Q: The target is a DUF4376 domain-containing protein from an unclassified Thioalkalivibrio, and the binder is a 64-residue minibinder.

Target sequence: MRKVTQAEIDEREKQKLIQRIARVRYEHETAGVTINGMQVATDRQSQALITGAFSSAKDAKETGEAWTIRWKSAGGWAELDADQMIDLGRAVRMHVQACFDREKELAEAVEAGSFTESMLDDGWPE

Starting design: DLAEEFAYQFRQFYRELGPKEAQKVFQEFMDKADELSDDDEDEFMEEFMAMIEEYREKKRKKKQ

Backbone model:
Amino acid sequence: MRKVTQAEIDEREKQKLIQRIARVRYEHETAGVTINGMQVATDRQSQALITGAFSSAKDAKETGEAWTIRWKSAGGWAELDADQMIDLGRAVRMHVQACFDREKELAEAVEAGSFTESMLDDGWPE
Amino acid sequence: DLAEEFAYQFRQFYRELGPKEAQKVFQEFMDKADELSDDDEDEFMEEFMAMIEEYREKKRKKKQ
């Protein structure tokens, strides 16, 4: 077993920070989001369902077909029309994108040597 | 990515069935997904694909 160099130790610590940032991003990504007063789950399965419903609603708008869906929220089931589902899907996509944008900023700070622990507490969407 | 895989599969199924039938199946799956484990992505996709295949089989039998 070879001796670990100081450069390898420094790189290992950097990768631990990057992995920790990814875990915090995942927590924010999947914590849910409030959109127009509706609490929307954003776990990975919910994101998948939202993406599917978004696609269906967009297709219905393009063809002019009537479209509604029952959607589960914290207060129970709500009926959404196509425009509401499209707005919901866009807002969730923006939430997820904002989480990944913040993760990238923090990872860049780690690479630049300017990362501080308190940065993990700020800059996340909602 | 689960969302990309699900959306791709649902879109292919949507093109196969048309909007009314595809939306009905999607609503049925969303109701069933509420019963699935929140953190088992493989189970989620397996149940969706099984529901799709069940619908395809029913359609084949009705045509006969």

How does this design sit on the target?

A: The structures and binding effects here are all computed, not measured. Binder helix 1 lies along a target helix, with L2, A3, F6, A7, F10 and Y14 covering the stretch from R44 to D59. In helix 2, the binder's F26, F29 and M30 gather around target L49, while Q23, Q27, D31 and D34 follow the target's W67 to K72, mostly a strand. The following loop hydrogen-bonds to target Q45, and F44 in helix 3 rests on target Q45, A48 and L49.

Q: Is the D31Y+D39P+E41F variant going to bind the target worse?

A: Yes, it is predicted to bind worse. Binder Y31 trades a salt bridge with target R70 for a hydrogen bond and contact with W77. In the loop, P39 engages target Q45, but S37 loses its bond to it, and F41 finds no steady partner. Losing the charge pair may outweigh the gains, though no mutation is isolated.

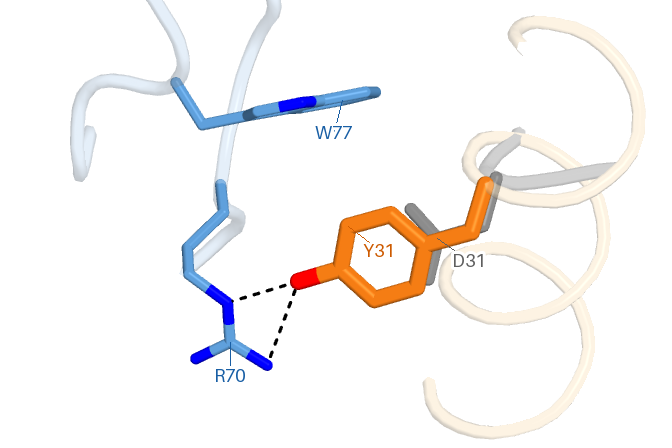
D31Y near target R70 and W77, with the old side chain in gray, the new one in orange and the target's residues in blue. Throughout, dashed lines are the polar contacts of just the one model drawn; only those that persist from model to model count as bonds in the text.

Q: Does L2V+P19K+F44Y damage the interface?

A: Yes, predicted binding suffers badly, and the binder has no reliable placement. Its L2 and F44 both lay against target Q45 and A48, and P19 touched E65. Valine shortens one nonpolar contact and tyrosine brings a hydroxyl to another, either of which could disturb the fit.

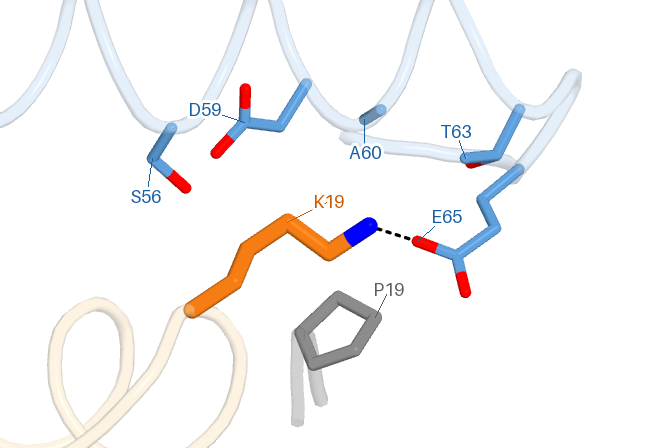
P19K with target S56, D59, A60, T63 and E65.

Q: How would you describe the impact of F10L+F26E+E41R on binding?

A: Strongly negative, by prediction, with no dependable model of the complex. Binder F10 covered target G52 and S56, and F26 sat among L49, G52, A53 and I69. A charged glutamate in that greasy patch is the likeliest problem, since burying a charge is costly. E41 only grazed the target.

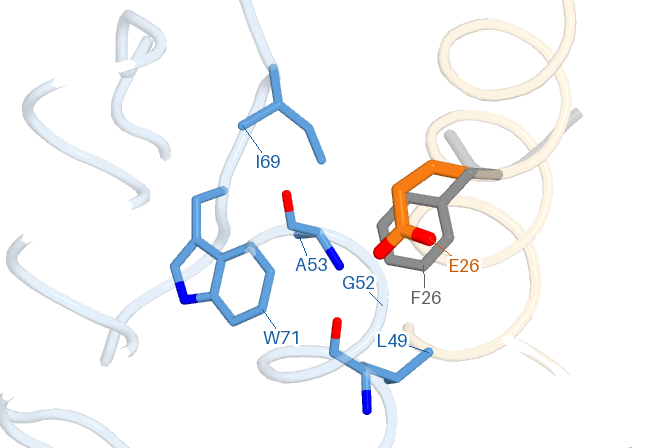
F26E with target L49, G52, A53, I69 and W71.

Q: Tighter or looser binding after F26M+A33P+D40Y?

A: Much looser, the prediction says, and the docking becomes uncertain. Methionine keeps binder position 26 nonpolar, but proline at 33 lacks the backbone NH that a helix needs and may distort helix 2. D40Y also alters a loop residue whose backbone bonded to target Q45.

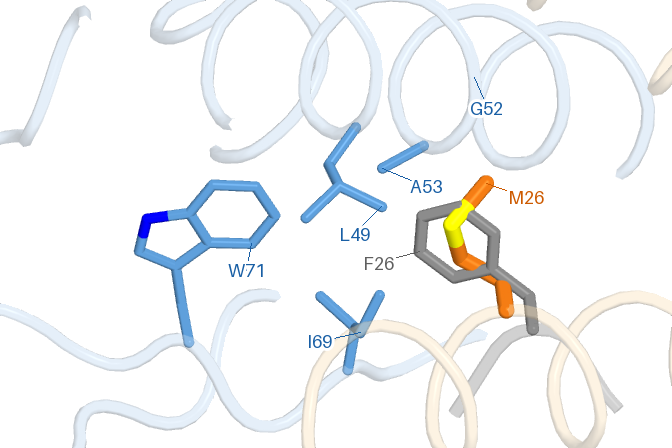
F26M with target L49, G52, A53, I69 and W71.

Q: Is F29G+F44I bad news for binding?

A: Yes, very bad news in the prediction, which offers no trustworthy arrangement. Both binder phenylalanines leaned on target L49. Glycine removes one side chain and tends to destabilize helices, while isoleucine shrinks the other, so L49 probably loses much of its cover.

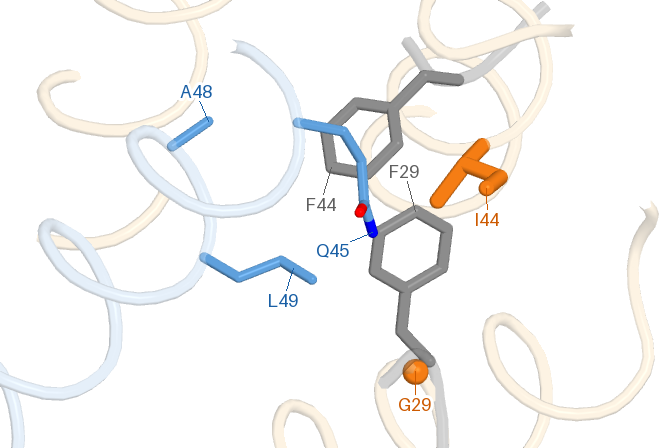
F44I and F29G with target Q45, A48 and L49.

Q: State how F26M+D39E+F44N alters the interaction.

A: The predicted interaction is diminished, and the binder's position is unclear. Its D39 hardly reached the target, so suspicion falls on the lost rings. Asparagine at 44 in particular offers a small polar group to the nonpolar target residues A48 and L49.

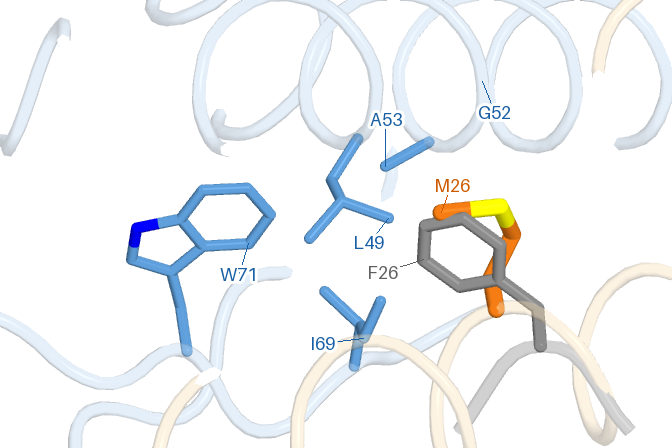
F26M beside target L49, G52, A53, I69 and W71.

Q: Will Q23Y+Q27D bind worse?

A: Yes, far worse by prediction, with no convincing bound structure. Binder Q23 and Q27 hydrogen-bonded to the target backbone at T68 and R70. Glutamine's long, flexible amide suits a strand edge, whereas tyrosine is bulky and aspartate is shorter and cannot donate a hydrogen bond.

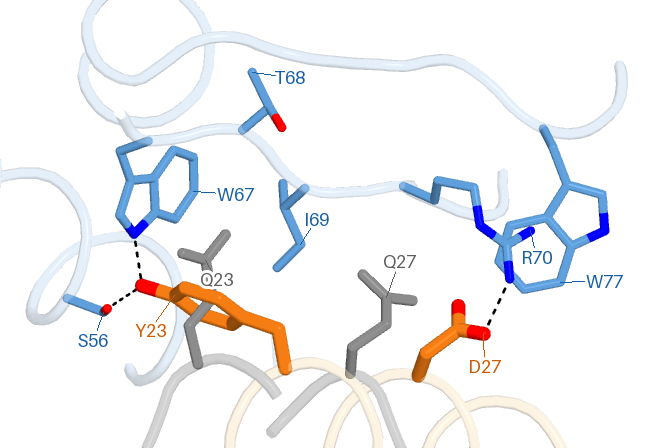
Q23Y and Q27D with target S56, W67, T68, I69, R70 and W77.

Q: Does A7F+D38P harm the interface?

A: No, binding is expected to benefit greatly, and this becomes the best design so far. Binder A7 touched only target T51, while F7 spans T51 and S55. Nearby, binder R11 now lies against S55 and hydrogen-bonds to it, and Y14 bonds to target D59, although F6 loses target G52 and P19 loses E65. The larger ring plausibly fills spare room. P38 stays at the fringe but may stiffen the loop, so the credit cannot be divided.

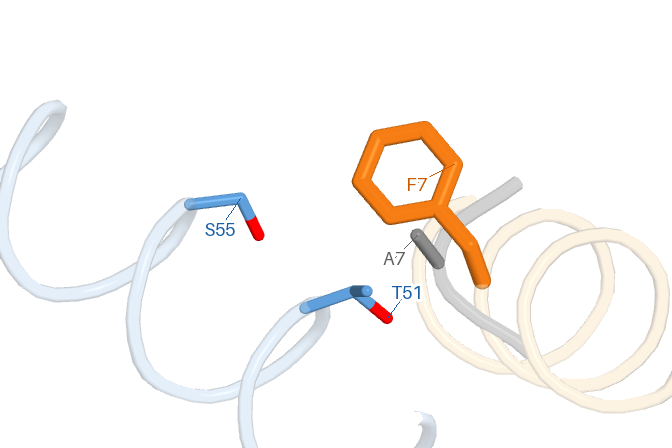
A7F with target T51 and S55.

Q: With A7F+D38P carried forward, what is the impact of Q23L+D40F+E41R?

A: Strongly negative in the model, which cannot place the binder with confidence. Its Q23 lay against target W67, and leucine offers no hydrogen bonds to the polar groups there. D40F and E41R also strip negative charge near target Q45 and the positive R44. Any of these could matter.

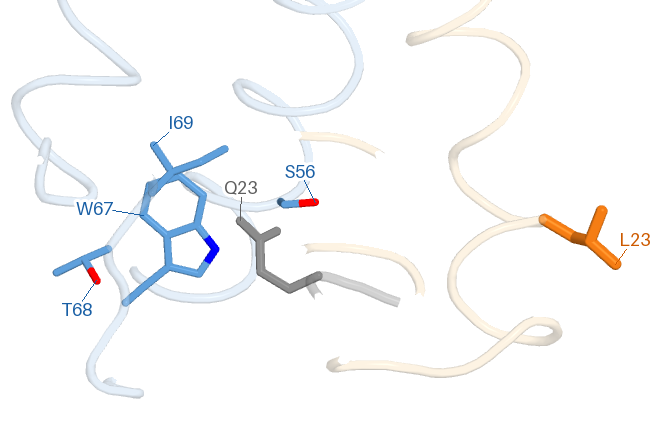
Q23L, laid onto the earlier design's pose, with target S56, W67, T68 and I69.

Q: Tighter or looser after F7D+D31E?

A: Looser, as computed. Binder D7 still touches target T51 but not S55, and R11 loses its packing on S55 and its salt bridge with target D59. E31 keeps the salt bridge to target R70 and adds W77. Since the lost contacts are all on helix 1, the short, charged aspartate is the likelier cause.

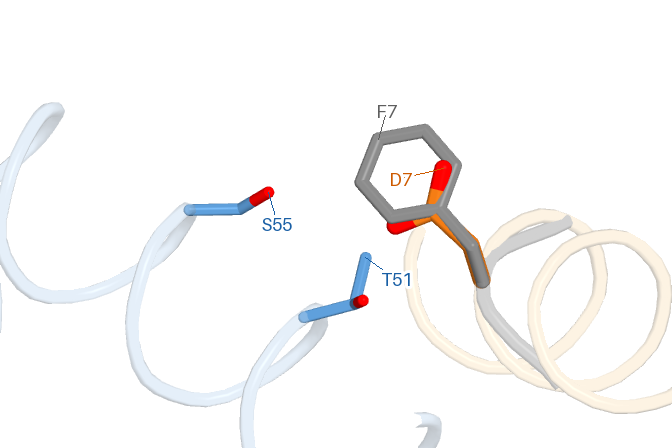
F7D with target T51 and S55.

Q: Is F6Y+R11N bad news?

A: Yes, predicted binding falls sharply and no clear docking emerges. Binder F6 sat on target A48 and L49, which offer a hydroxyl little to bond with. Asparagine at 11 lacks the length and charge that let arginine engage target S55 and D59.

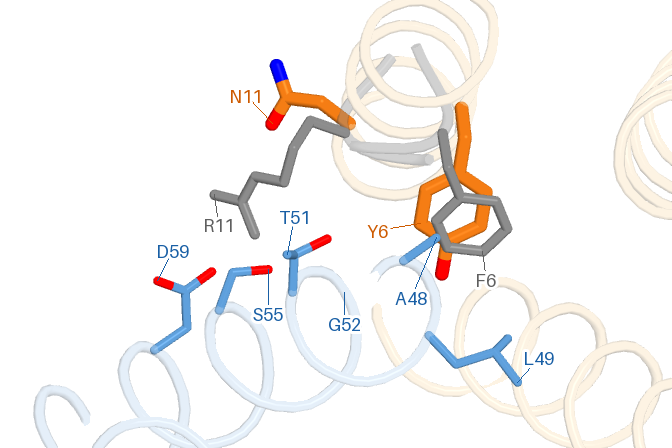
F6Y and R11N, laid onto the earlier design's pose, with target A48, L49, T51, G52, S55 and D59.

Q: How does Y14Q+P19L+M30I alter the interaction?

A: It leaves the predicted interaction about the same, so the best design so far stands. Binder Q14 largely gives up tyrosine's hold on target S56 and D59, and R11 no longer rests on S55. However, L19 reaches D59 and Q23 bonds to S56. I30 keeps target I69 and W71 and exchanges L49 for W77. The gains and losses may cancel.

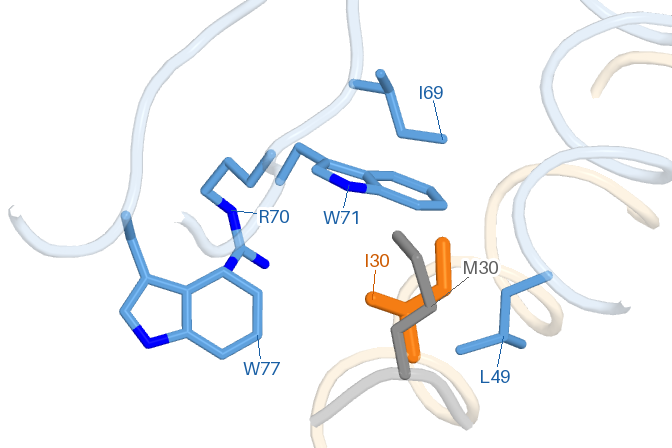
M30I with target L49, I69, R70, W71 and W77.

Q: Is F6Y+E41Q going to bind worse?

A: Yes, it is expected to bind far worse, and the model finds no firm placement. Binder E41 only brushed target R44 and Q45, and glutamine is similar in size. Both variants containing F6Y fare badly, which suggests that the spot by target A48 and L49 disfavors the hydroxyl.

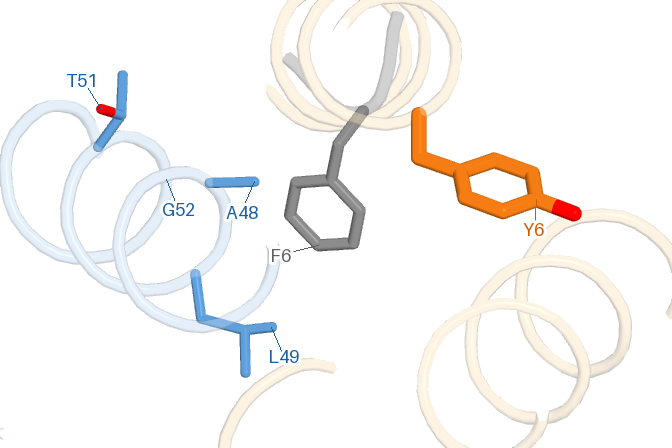
F6Y with target A48, L49, T51 and G52.

Q: Does F7E+E41Q+F44V damage the interface?

A: Yes, modelled binding suffers heavily, leaving the geometry in doubt. Glutamate replaces the binder ring that covered target T51 and S55, and valine is probably too short to span Q45, A48 and L49 as F44 did. Either loss could be enough.

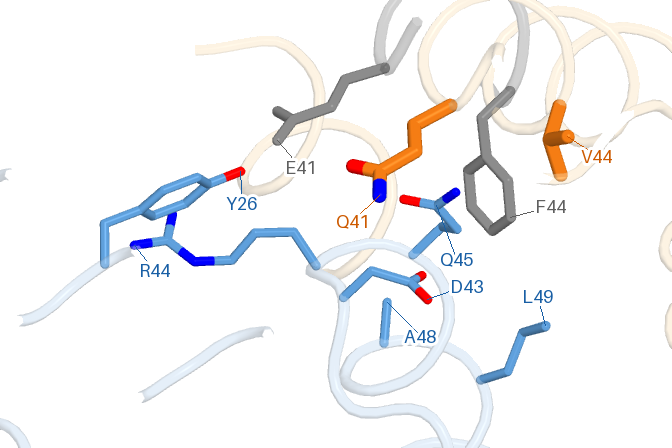
F44V and E41Q with target Y26, D43, R44, Q45, A48 and L49.

Q: How would you describe the effect of D40N+F44Y?

A: Strongly negative, according to the prediction, with no credible complex. Binder D40 bonded to target Q45 through its backbone, which asparagine could also do, though the charge is gone. Tyrosine's hydroxyl may be crowded or left unpaired where F44 met target A48 and L49.

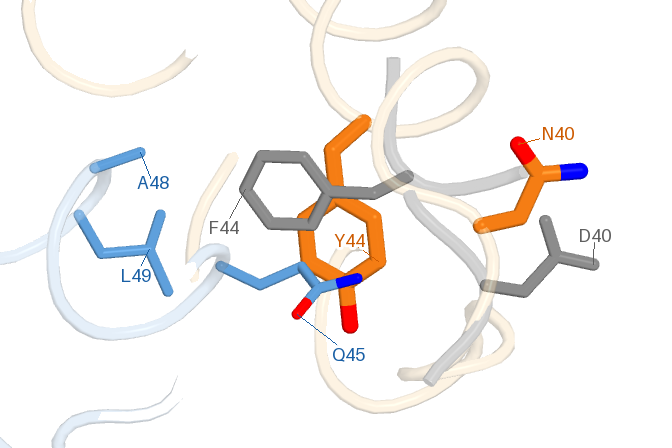
F44Y and D40N with target Q45, A48 and L49.

Q: Tighter or looser with L2I+F6L?

A: Predicted to be much looser, with the binder's placement unresolved. Its L2 lay on target R44, Q45 and A48, and F6 on A48 and L49. Both replacements remain hydrophobic, so shape seems to matter here: isoleucine branches closer to the backbone, and leucine lacks the broad ring.

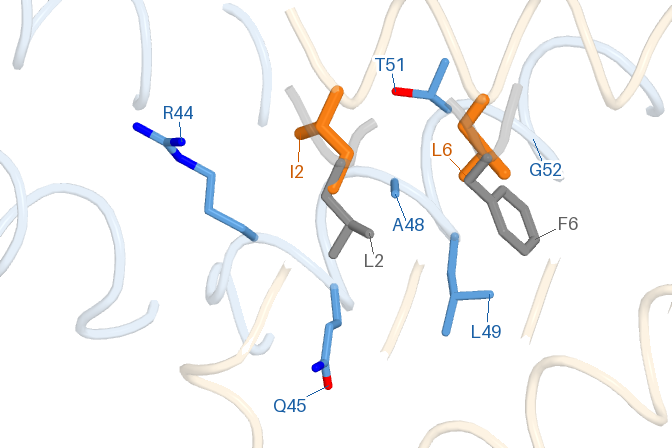
F6L and L2I with target R44, Q45, A48, L49, T51 and G52.

Q: Is F26L+M30I+D31E bad news for binding?

A: No, it is predicted to be good news, and this becomes the best design so far. Binder L26 keeps only target A53, giving up L49, G52 and I69. I30 holds target L49, I69 and W71 and adds W77, which the longer E31 also reaches while keeping its salt bridge with R70. The extra packing on W77 may explain the gain, but M30I and D31E each made that contact in variants that did not improve, so the contacts are only a partial explanation.

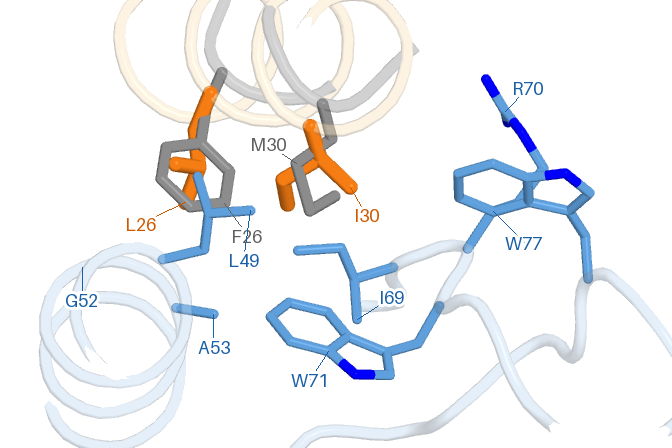
M30I and F26L with target L49, G52, A53, I69, R70, W71 and W77.

Q: Which design is best overall?

A: The one carrying A7F+F26L+M30I+D31E+D38P. It has a confidently modelled interface and is predicted to bind far better than the start.

Final design: DLAEEFFYQFRQFYRELGPKEAQKVLQEFIEKADELSPDDEDEFMEEFMAMIEEYREKKRKKKQ

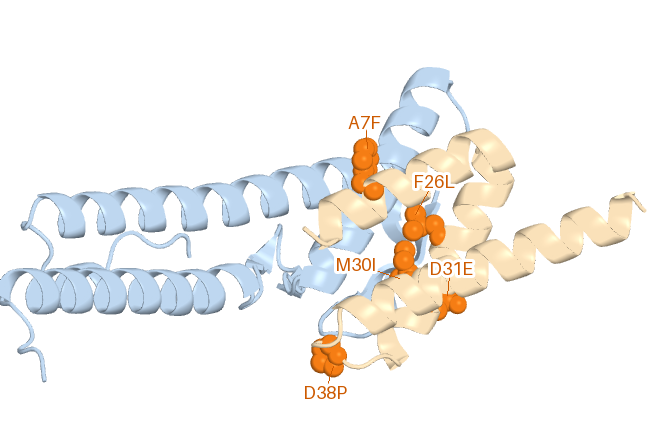
The whole final complex, with the target in pale blue, the binder in pale orange and the side chains that differ from the start as orange spheres.

Q: What does this target want from a binder?

A: The predictions favor close nonpolar cover of its helix: binder L2, F6, F29 and F44 around target A48 and L49, F7 over T51 and S55, and F10 over G52 and S56. Position 26 can be leucine, at least alongside I30 and E31, which extend the packing to target W77.

Around that core, they favor matched polar partners. Binder R11 and Y14 meet target D59, Q23 and Q27 bond to the strand backbone, and the acidic E31 and D34 pair with target R70 and K72. The loop, with proline at 38, holds target Q45 through the backbone of S37 and D40.

They disfavor variants that replace F6 or F44, even with tyrosine, put acids at 7 or 26, give up the glutamines at 23 and 27, or place glycine or proline within helix 2 at 29 or 33. Because every variant combines mutations, these preferences for individual positions remain inferences.